User: How can an antibody grip a surface where small nonpolar side chains lie among serines, histidines and arginines? The target is a LysR-family regulatory helix-turn-helix protein from an unclassified Variovorax, possibly just one domain of it.

Target sequence: MHQMNSMDMNLLAALDALLSTGSVSAAAERMHLSAPAMSHTLARIREALGDSVLVRAGRKLIPTPRAQAMREPLRRLMADALLLM

Starting antibody Fv: VH: DVQLQESGPSLVKPSQTLSLTCSVTGDLVSENLWSWIRKFPGNRLEYMGYVDDEGKTGYNPSLKSRISITRDTSKNQYYLDLNSVTTEDTATYYCANGNMEYWGQGTLVTVSA VL: DIVLTQSPATLSVTPGNSVSLSCRASQSVGNFFHWYQQKSHESPRLLIKYASERASGIPSRFRGRGRGTRFRLSINSVETEDFGMYFCQQFFSSPVTFGGGTKLEIK

Co-folded model of the target and the binder:
Amino acid sequence: MHQMNSMDMNLLAALDALLSTGSVSAAAERMHLSAPAMSHTLARIREALGDSVLVRAGRKLIPTPRAQAMREPLRRLMADALLLM
Amino acid sequence: DVQLQESGPSLVKPSQTLSLTCSVTGDLVSENLWSWIRKFPGNRLEYMGYVDDEGKTGYNPSLKSRISITRDTSKNQYYLDLNSVTTEDTATYYCANGNMEYWGQGTLVTVSA
Amino acid sequence: DIVLTQSPATLSVTPGNSVSLSCRASQSVGNFFHWYQQKSHESPRLLIKYASERASGIPSRFRGRGRGTRFRLSINSVETEDFGMYFCQQFFSSPVTFGGGTKLEIK
């Protein structure tokens, strides 16, 4: 069996939405998913990365240092994926 | 491990408001999404709604005018209010965490005159 | 609403034999789909996450498969503790919905 990776394109798209919006609810709307589905997806991303990804800062969630470092490469990856379609 | 416990009245009269509390240990109500689900006589499950880590709610459209889910993060609890109940609201009510891996034991609420 | 249709409604089996339960969604839910077991007077117990991943503590005789609109739960060599109700759930889109259940009973 090949585990291709613990992060697939669907998880990466969701991560991009989470980091771009800073909100589970807003990311869910953007991805056309229920809020419970996005909550589950964030939990999967956290497990895959071994990182909290987003942390509470007052009324909103902000990226961890690791997640912040991923924003530009991830945005570029998603843009490139869009060009291929 | 996350534990959830429902509490509230077991008998409610028609037209009144059904009010339940879910007490949570092992996780913070303020940092996650939390759900209410009910099971009718005859084994039909219905997802009622949630309150998320921002305090935003989402409700099943079948209940939208009657349901309110709130939380008190200082008590680590969240709540269900269901207005204007009828005998058709007789069910076992469960609280559950966001991925519905952890459920409370359930509390039977009977709506009867 | 996404309707989940479970079949059969009742499944009678002799312990030691294997069974398969079906759940069909009215539109695609990807793998945003769970299976639950519920025994009399107990809360639902999460069995299979995301269509195919066993939840913590679930014996390997339980296997889920499927994606999109068609899902199956297999139980190899049914044990007496396995009898009860089985529910499928989609959480892809709001509202979250459940199937009507399959009762697994002793033959």

Reply: It has to cover the nonpolar parts while giving nearby polar groups suitable partners. Every structure and outcome here is a computational prediction, with no assay behind it. Numbering runs sequentially along each chain, and each step is compared with the current lead, initially the starting Fv.

User: Is VL serine 94 to glycine, in CDR-L3, predicted to engage the target more strongly?

Reply: No, about as strongly. Either residue only grazes target Ser34, so there seems little to lose. New contacts elsewhere, from VL His34 to target His40 and VL Lys49 to target Glu47, bring no clear benefit. Serine stays.

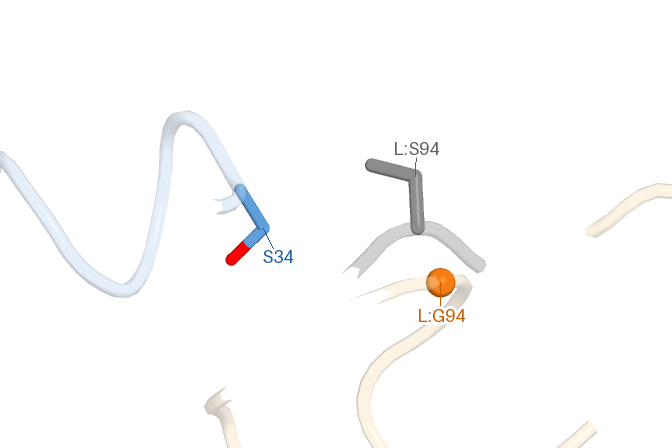
VL serine 94 to glycine beside target Ser34, with the old side chain gray, the new orange and target residues blue, as in all close-ups. Throughout, dashed lines are the polar contacts of just the one model drawn; the discussion ignores those that don't recur across predictions.

User: Does predicted binding go down with VH leucine 33 to tyrosine, in CDR-H1?

Reply: No, it stays level. The ring rests on target Ala35, Pro36 and Ser39 just as leucine does, suggesting that this patch accepts either large side chain. Leucine remains.

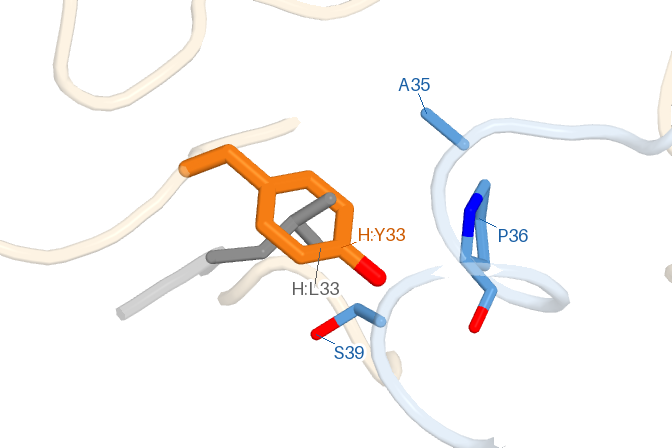
VH leucine 33 to tyrosine near target Ala35, Pro36 and Ser39.

User: Gain, loss or no change from VH asparagine 99 to glycine with VL phenylalanine 92 to leucine?

Reply: No predicted change. In CDR-H3, glycine gives up asparagine's packing and backbone hydrogen bond with target His40. In CDR-L3, leucine loses contact with target Leu33 but keeps the backbone bond to target Ser34. The contacts don't explain why these losses are tolerated. Neither swap is kept.

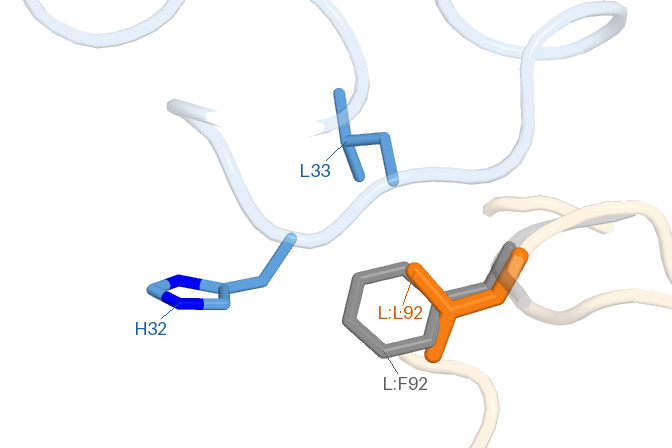
VL phenylalanine 92 to leucine near target His32 and Leu33.

User: Is the VH glutamate 31 to aspartate variant expected to be a stronger binder?

Reply: Yes, stronger. Glutamate has no steady contact from this CDR-H1 position, whereas aspartate forms a salt bridge with target Arg56. The shorter side chain probably places the same charge better. The other new contacts also appear with VL Gly94, to no advantage, which points to the bridge. This becomes the current lead.

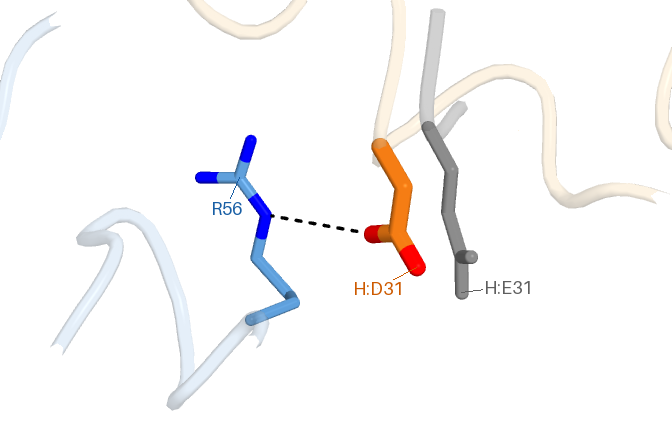
VH glutamate 31 to aspartate beside target Arg56.

User: How would you describe the predicted impact of VL phenylalanine 92 to tyrosine?

Reply: Negligible, most likely. Both rings lie against target Leu33, and the backbone bond to target Ser34 persists. The added hydroxyl finds no partner on the target, and the swap is dropped.

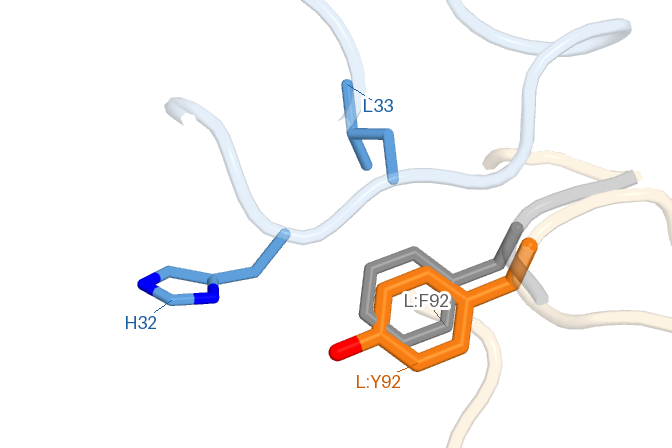
VL phenylalanine 92 to tyrosine near target His32 and Leu33.

User: Claim: VL glutamate 53 to threonine, in CDR-L2, improves modelled binding. Agree or disagree?

Reply: Disagree; it is modelled as about equal. Threonine loses the salt bridge to target Arg44 and makes no lasting contact. Perhaps water competes for that ion pair, leaving it worth little. Glutamate stays.

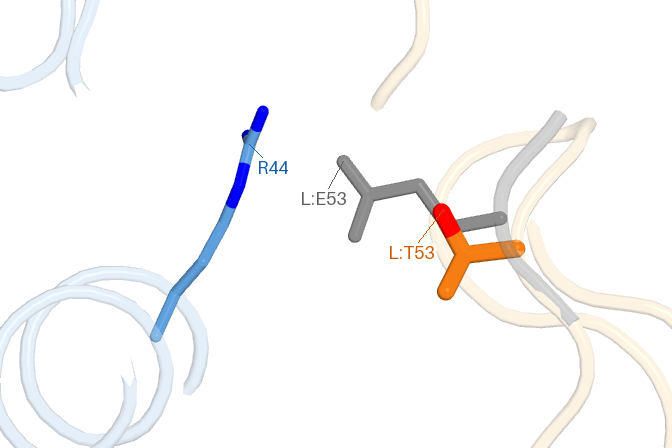
VL glutamate 53 to threonine beside target Arg44.

User: Should VH glutamate 54 to aspartate, in CDR-H2, strengthen predicted engagement?

Reply: No, it is predicted to weaken it. Glutamate hydrogen-bonds to target Ser23 and Ser25, while aspartate reaches only Ser23. VH Lys56 also loses its bond to Ser25, though VH Asp52 gains one. Spanning both serines seems to need the longer side chain, so glutamate is retained.

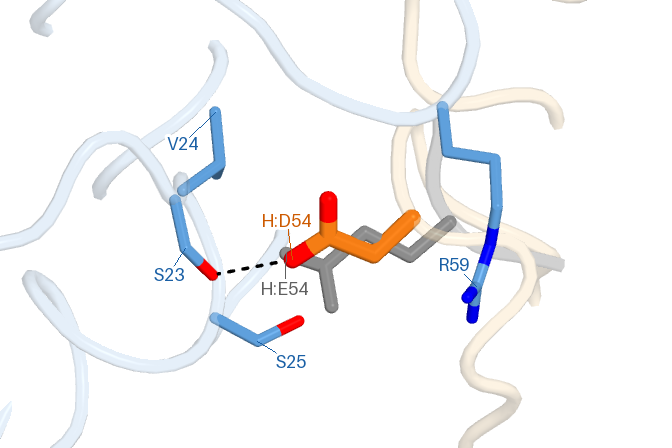
VH glutamate 54 to aspartate near target Ser23, Val24 and Ser25.

User: Does computed binding fall with VH leucine 33 to threonine?

Reply: Yes, steeply, and the swap is discarded. No reliable bound arrangement emerges, so there are no new contacts to read. Since leucine and tyrosine both cover target Ala35, Pro36 and Ser39, threonine may be too small and polar for the job.

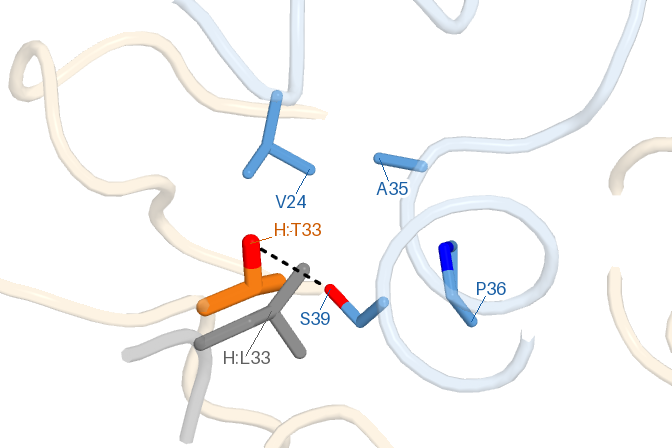
VH leucine 33 to threonine with target Val24, Ala35, Pro36 and Ser39.

User: Gain, loss or no change from VH leucine 33 to valine with VL valine 96 to isoleucine?

Reply: A predicted loss. VH Val33 still touches the same patch, and VL Ile96, in CDR-L3, still meets target Pro36. Elsewhere, the salt bridge from VH Asp53 to target Arg56 goes, as do hydrogen bonds to target Ser25 and His40, despite some new contacts. Altered bulk may shift the fit, but neither swap can be blamed alone. Both are dropped.

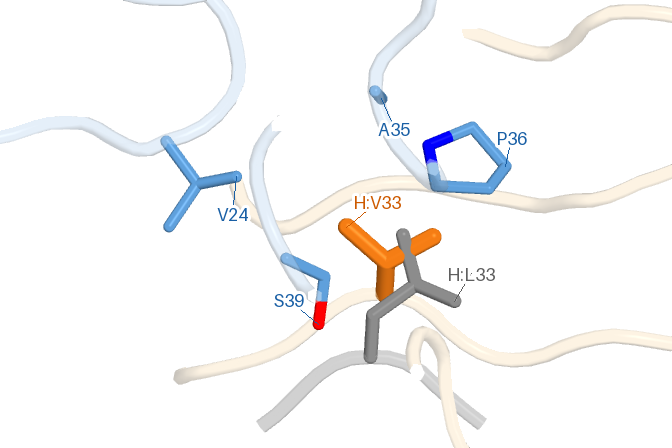
VH leucine 33 to valine near target Val24, Ala35, Pro36 and Ser39.

User: Does VH asparagine 99 to leucine with VL phenylalanine 92 to arginine make a stronger predicted binder?

Reply: Yes, a stronger one. Where asparagine only rests against target His40, leucine adds a backbone hydrogen bond to it and extends to target Ala43. Arginine keeps phenylalanine's contact with target Leu33 and backbone bond to target Ser34. Wider nonpolar coverage of the helix is a plausible cause, but the swaps can't be credited separately. Both join the current lead.

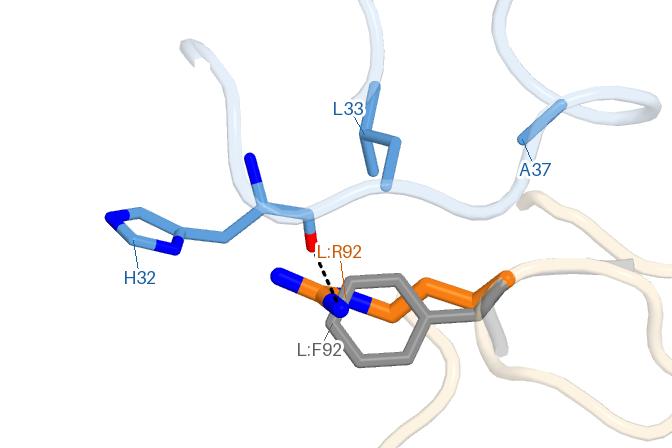
VL phenylalanine 92 to arginine near target His32, Leu33 and Ala37.

User: What impact is expected from VH serine 30 to tyrosine with VH lysine 56 to glutamine?

Reply: Negative, most likely. In CDR-H1, tyrosine trades serine's backbone bond to target Arg56 for contacts with target Arg46 and Ser52. In CDR-H2, glutamine merely brushes target Ser25, which lysine hydrogen-bonds. VH Asp31 loses its salt bridge, and VH Glu54 its bond to target Ser23. The binder appears to shift, though either swap could be responsible. Neither is kept.

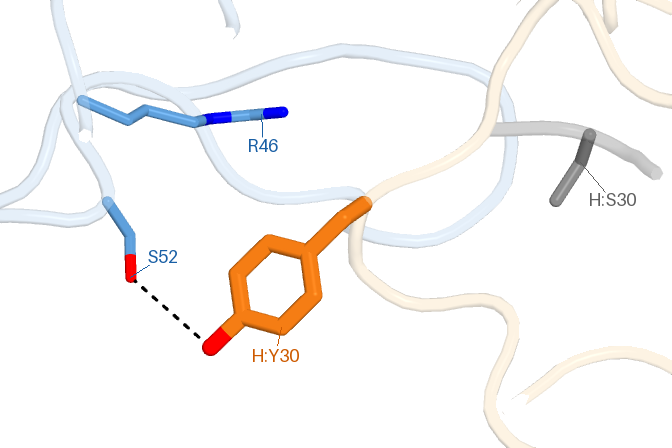
VH serine 30 to tyrosine near target Arg46 and Ser52, with the old binder laid onto the new pose.

User: Claim: VL valine 96 to tyrosine beats the current lead in predicted binding. Agree or disagree?

Reply: Disagree; it is predicted to bind far worse. Valine sits against target Pro36, but with tyrosine the complex cannot be placed with confidence. The ring may be too large for that space, so valine stays.

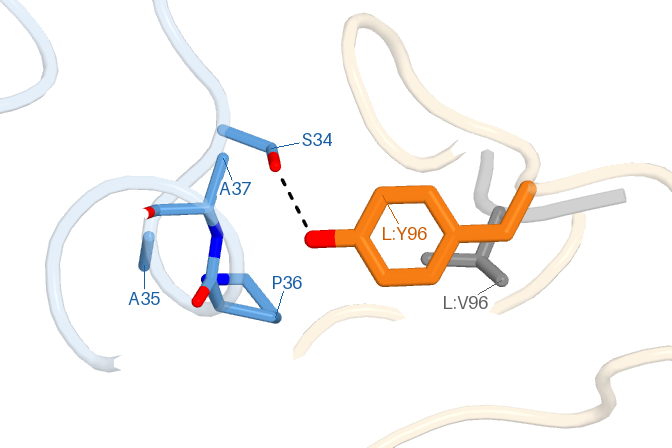
VL valine 96 to tyrosine with target Ser34, Ala35, Pro36 and Ala37.

User: Will VL phenylalanine 91 to tyrosine, in CDR-L3, give stronger modelled engagement?

Reply: Yes, the prediction improves. Tyrosine preserves the backbone bond to target Ser34 and the packing against target Ala37 and His40, then adds a hydrogen bond to His40. That bond seems to outweigh the one VL Tyr50 loses to the same histidine's backbone. The swap enters the current lead.

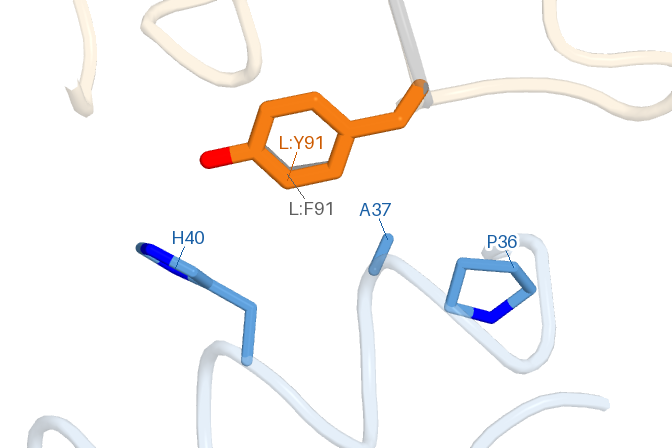
VL phenylalanine 91 to tyrosine near target Pro36, Ala37 and His40.

User: Is binding predicted to drop with VL tyrosine 50 to aspartate, in CDR-L2?

Reply: Yes, it drops. Tyrosine lies against target His40 and Arg44. Aspartate still touches His40, hydrogen-bonds to it and forms a salt bridge with Arg44, but VH Leu99 loses contact with target Ala43. The ring's broad surface is apparently worth more than the new polar bonds, so tyrosine remains.

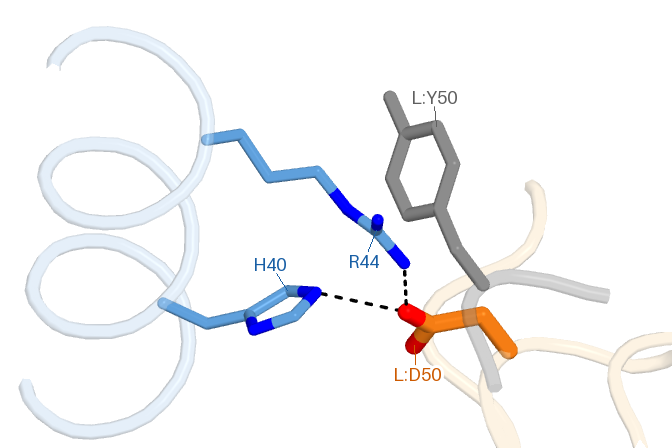
VL tyrosine 50 to aspartate beside target His40 and Arg44.

User: Gain, loss or no change from VL tyrosine 91 to aspartate?

Reply: A computed loss. The backbone bond to target Ser34 and contact with target Ala37 survive, but both the packing and the hydrogen bond with target His40 vanish. Aspartate is probably too short to replace the ring, and is not adopted.

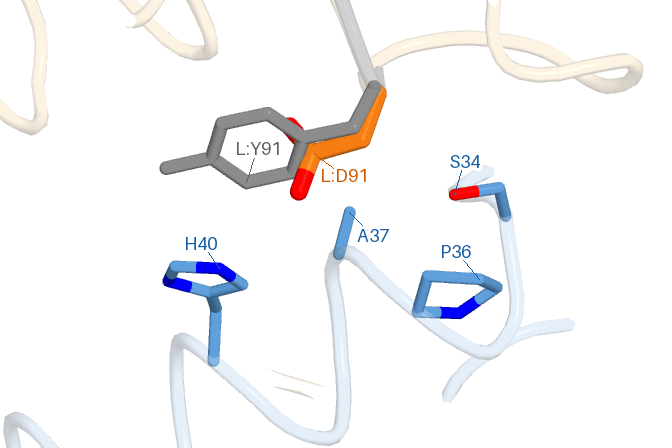
VL tyrosine 91 to aspartate near target Ser34, Pro36, Ala37 and His40.

User: Is the VH aspartate 52 to glutamine variant, in CDR-H2, a stronger predicted binder?

Reply: No, it is predicted to bind about as well. Aspartate skims target Ser25, and glutamine skims that residue plus target Val24 and Ala35. VH Asp53 loses its salt bridge and VH Lys56 its hydrogen bond, with no evident cost. Aspartate stays.

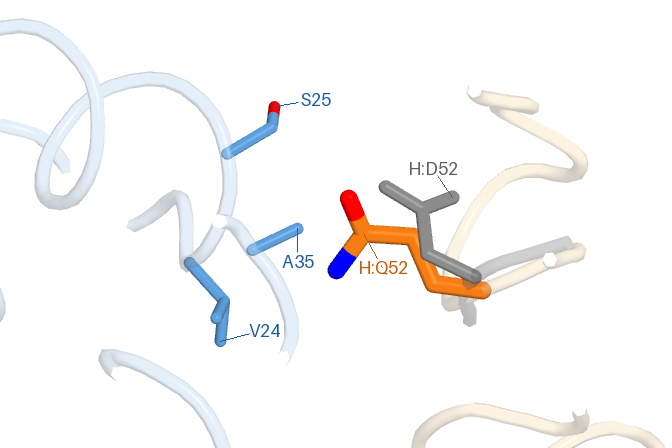
VH aspartate 52 to glutamine near target Val24, Ser25 and Ala35.

User: Which design comes out best overall?

Reply: The one carrying VH Asp31, VH Leu99, VL Tyr91 and VL Arg92. It is predicted to bind far better than the start, with a confidently modelled interface.

Final Fv: VH: DVQLQESGPSLVKPSQTLSLTCSVTGDLVSDNLWSWIRKFPGNRLEYMGYVDDEGKTGYNPSLKSRISITRDTSKNQYYLDLNSVTTEDTATYYCANGLMEYWGQGTLVTVSA VL: DIVLTQSPATLSVTPGNSVSLSCRASQSVGNFFHWYQQKSHESPRLLIKYASERASGIPSRFRGRGRGTRFRLSINSVETEDFGMYFCQQYRSSPVTFGGGTKLEIK

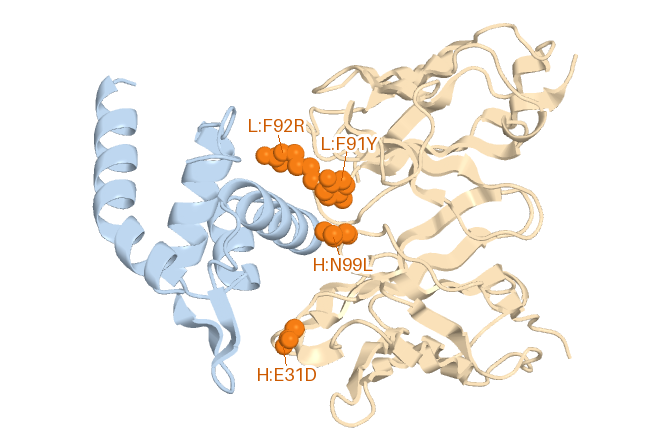
The final complex, with the target pale blue, the binder pale orange and side chains that differ from the start as orange spheres.

User: What does this target want from a binder?

Reply: The predictions favor close coverage of the target helix from Ala35 to Arg44. Around target Pro36, that means a large side chain at VH 33 and compact valine at VL 96, alongside VH Tyr50. Around target His40, it means rings at VL 50 and VL 91, the latter with a hydroxyl. VH Leu99 is favored together with VL Arg92, although VL 92 keeps its backbone bond with every side chain tried.

Acidic side chains need the appropriate reach: aspartate at VH 31 for target Arg56, and glutamate at VH 54 for target Ser23 and Ser25. The salt bridge from VL 53 appears dispensable. The predictions argue against a small polar residue at VH 33, a bulky ring at VL 96, and trading either ring beside target His40 for aspartate.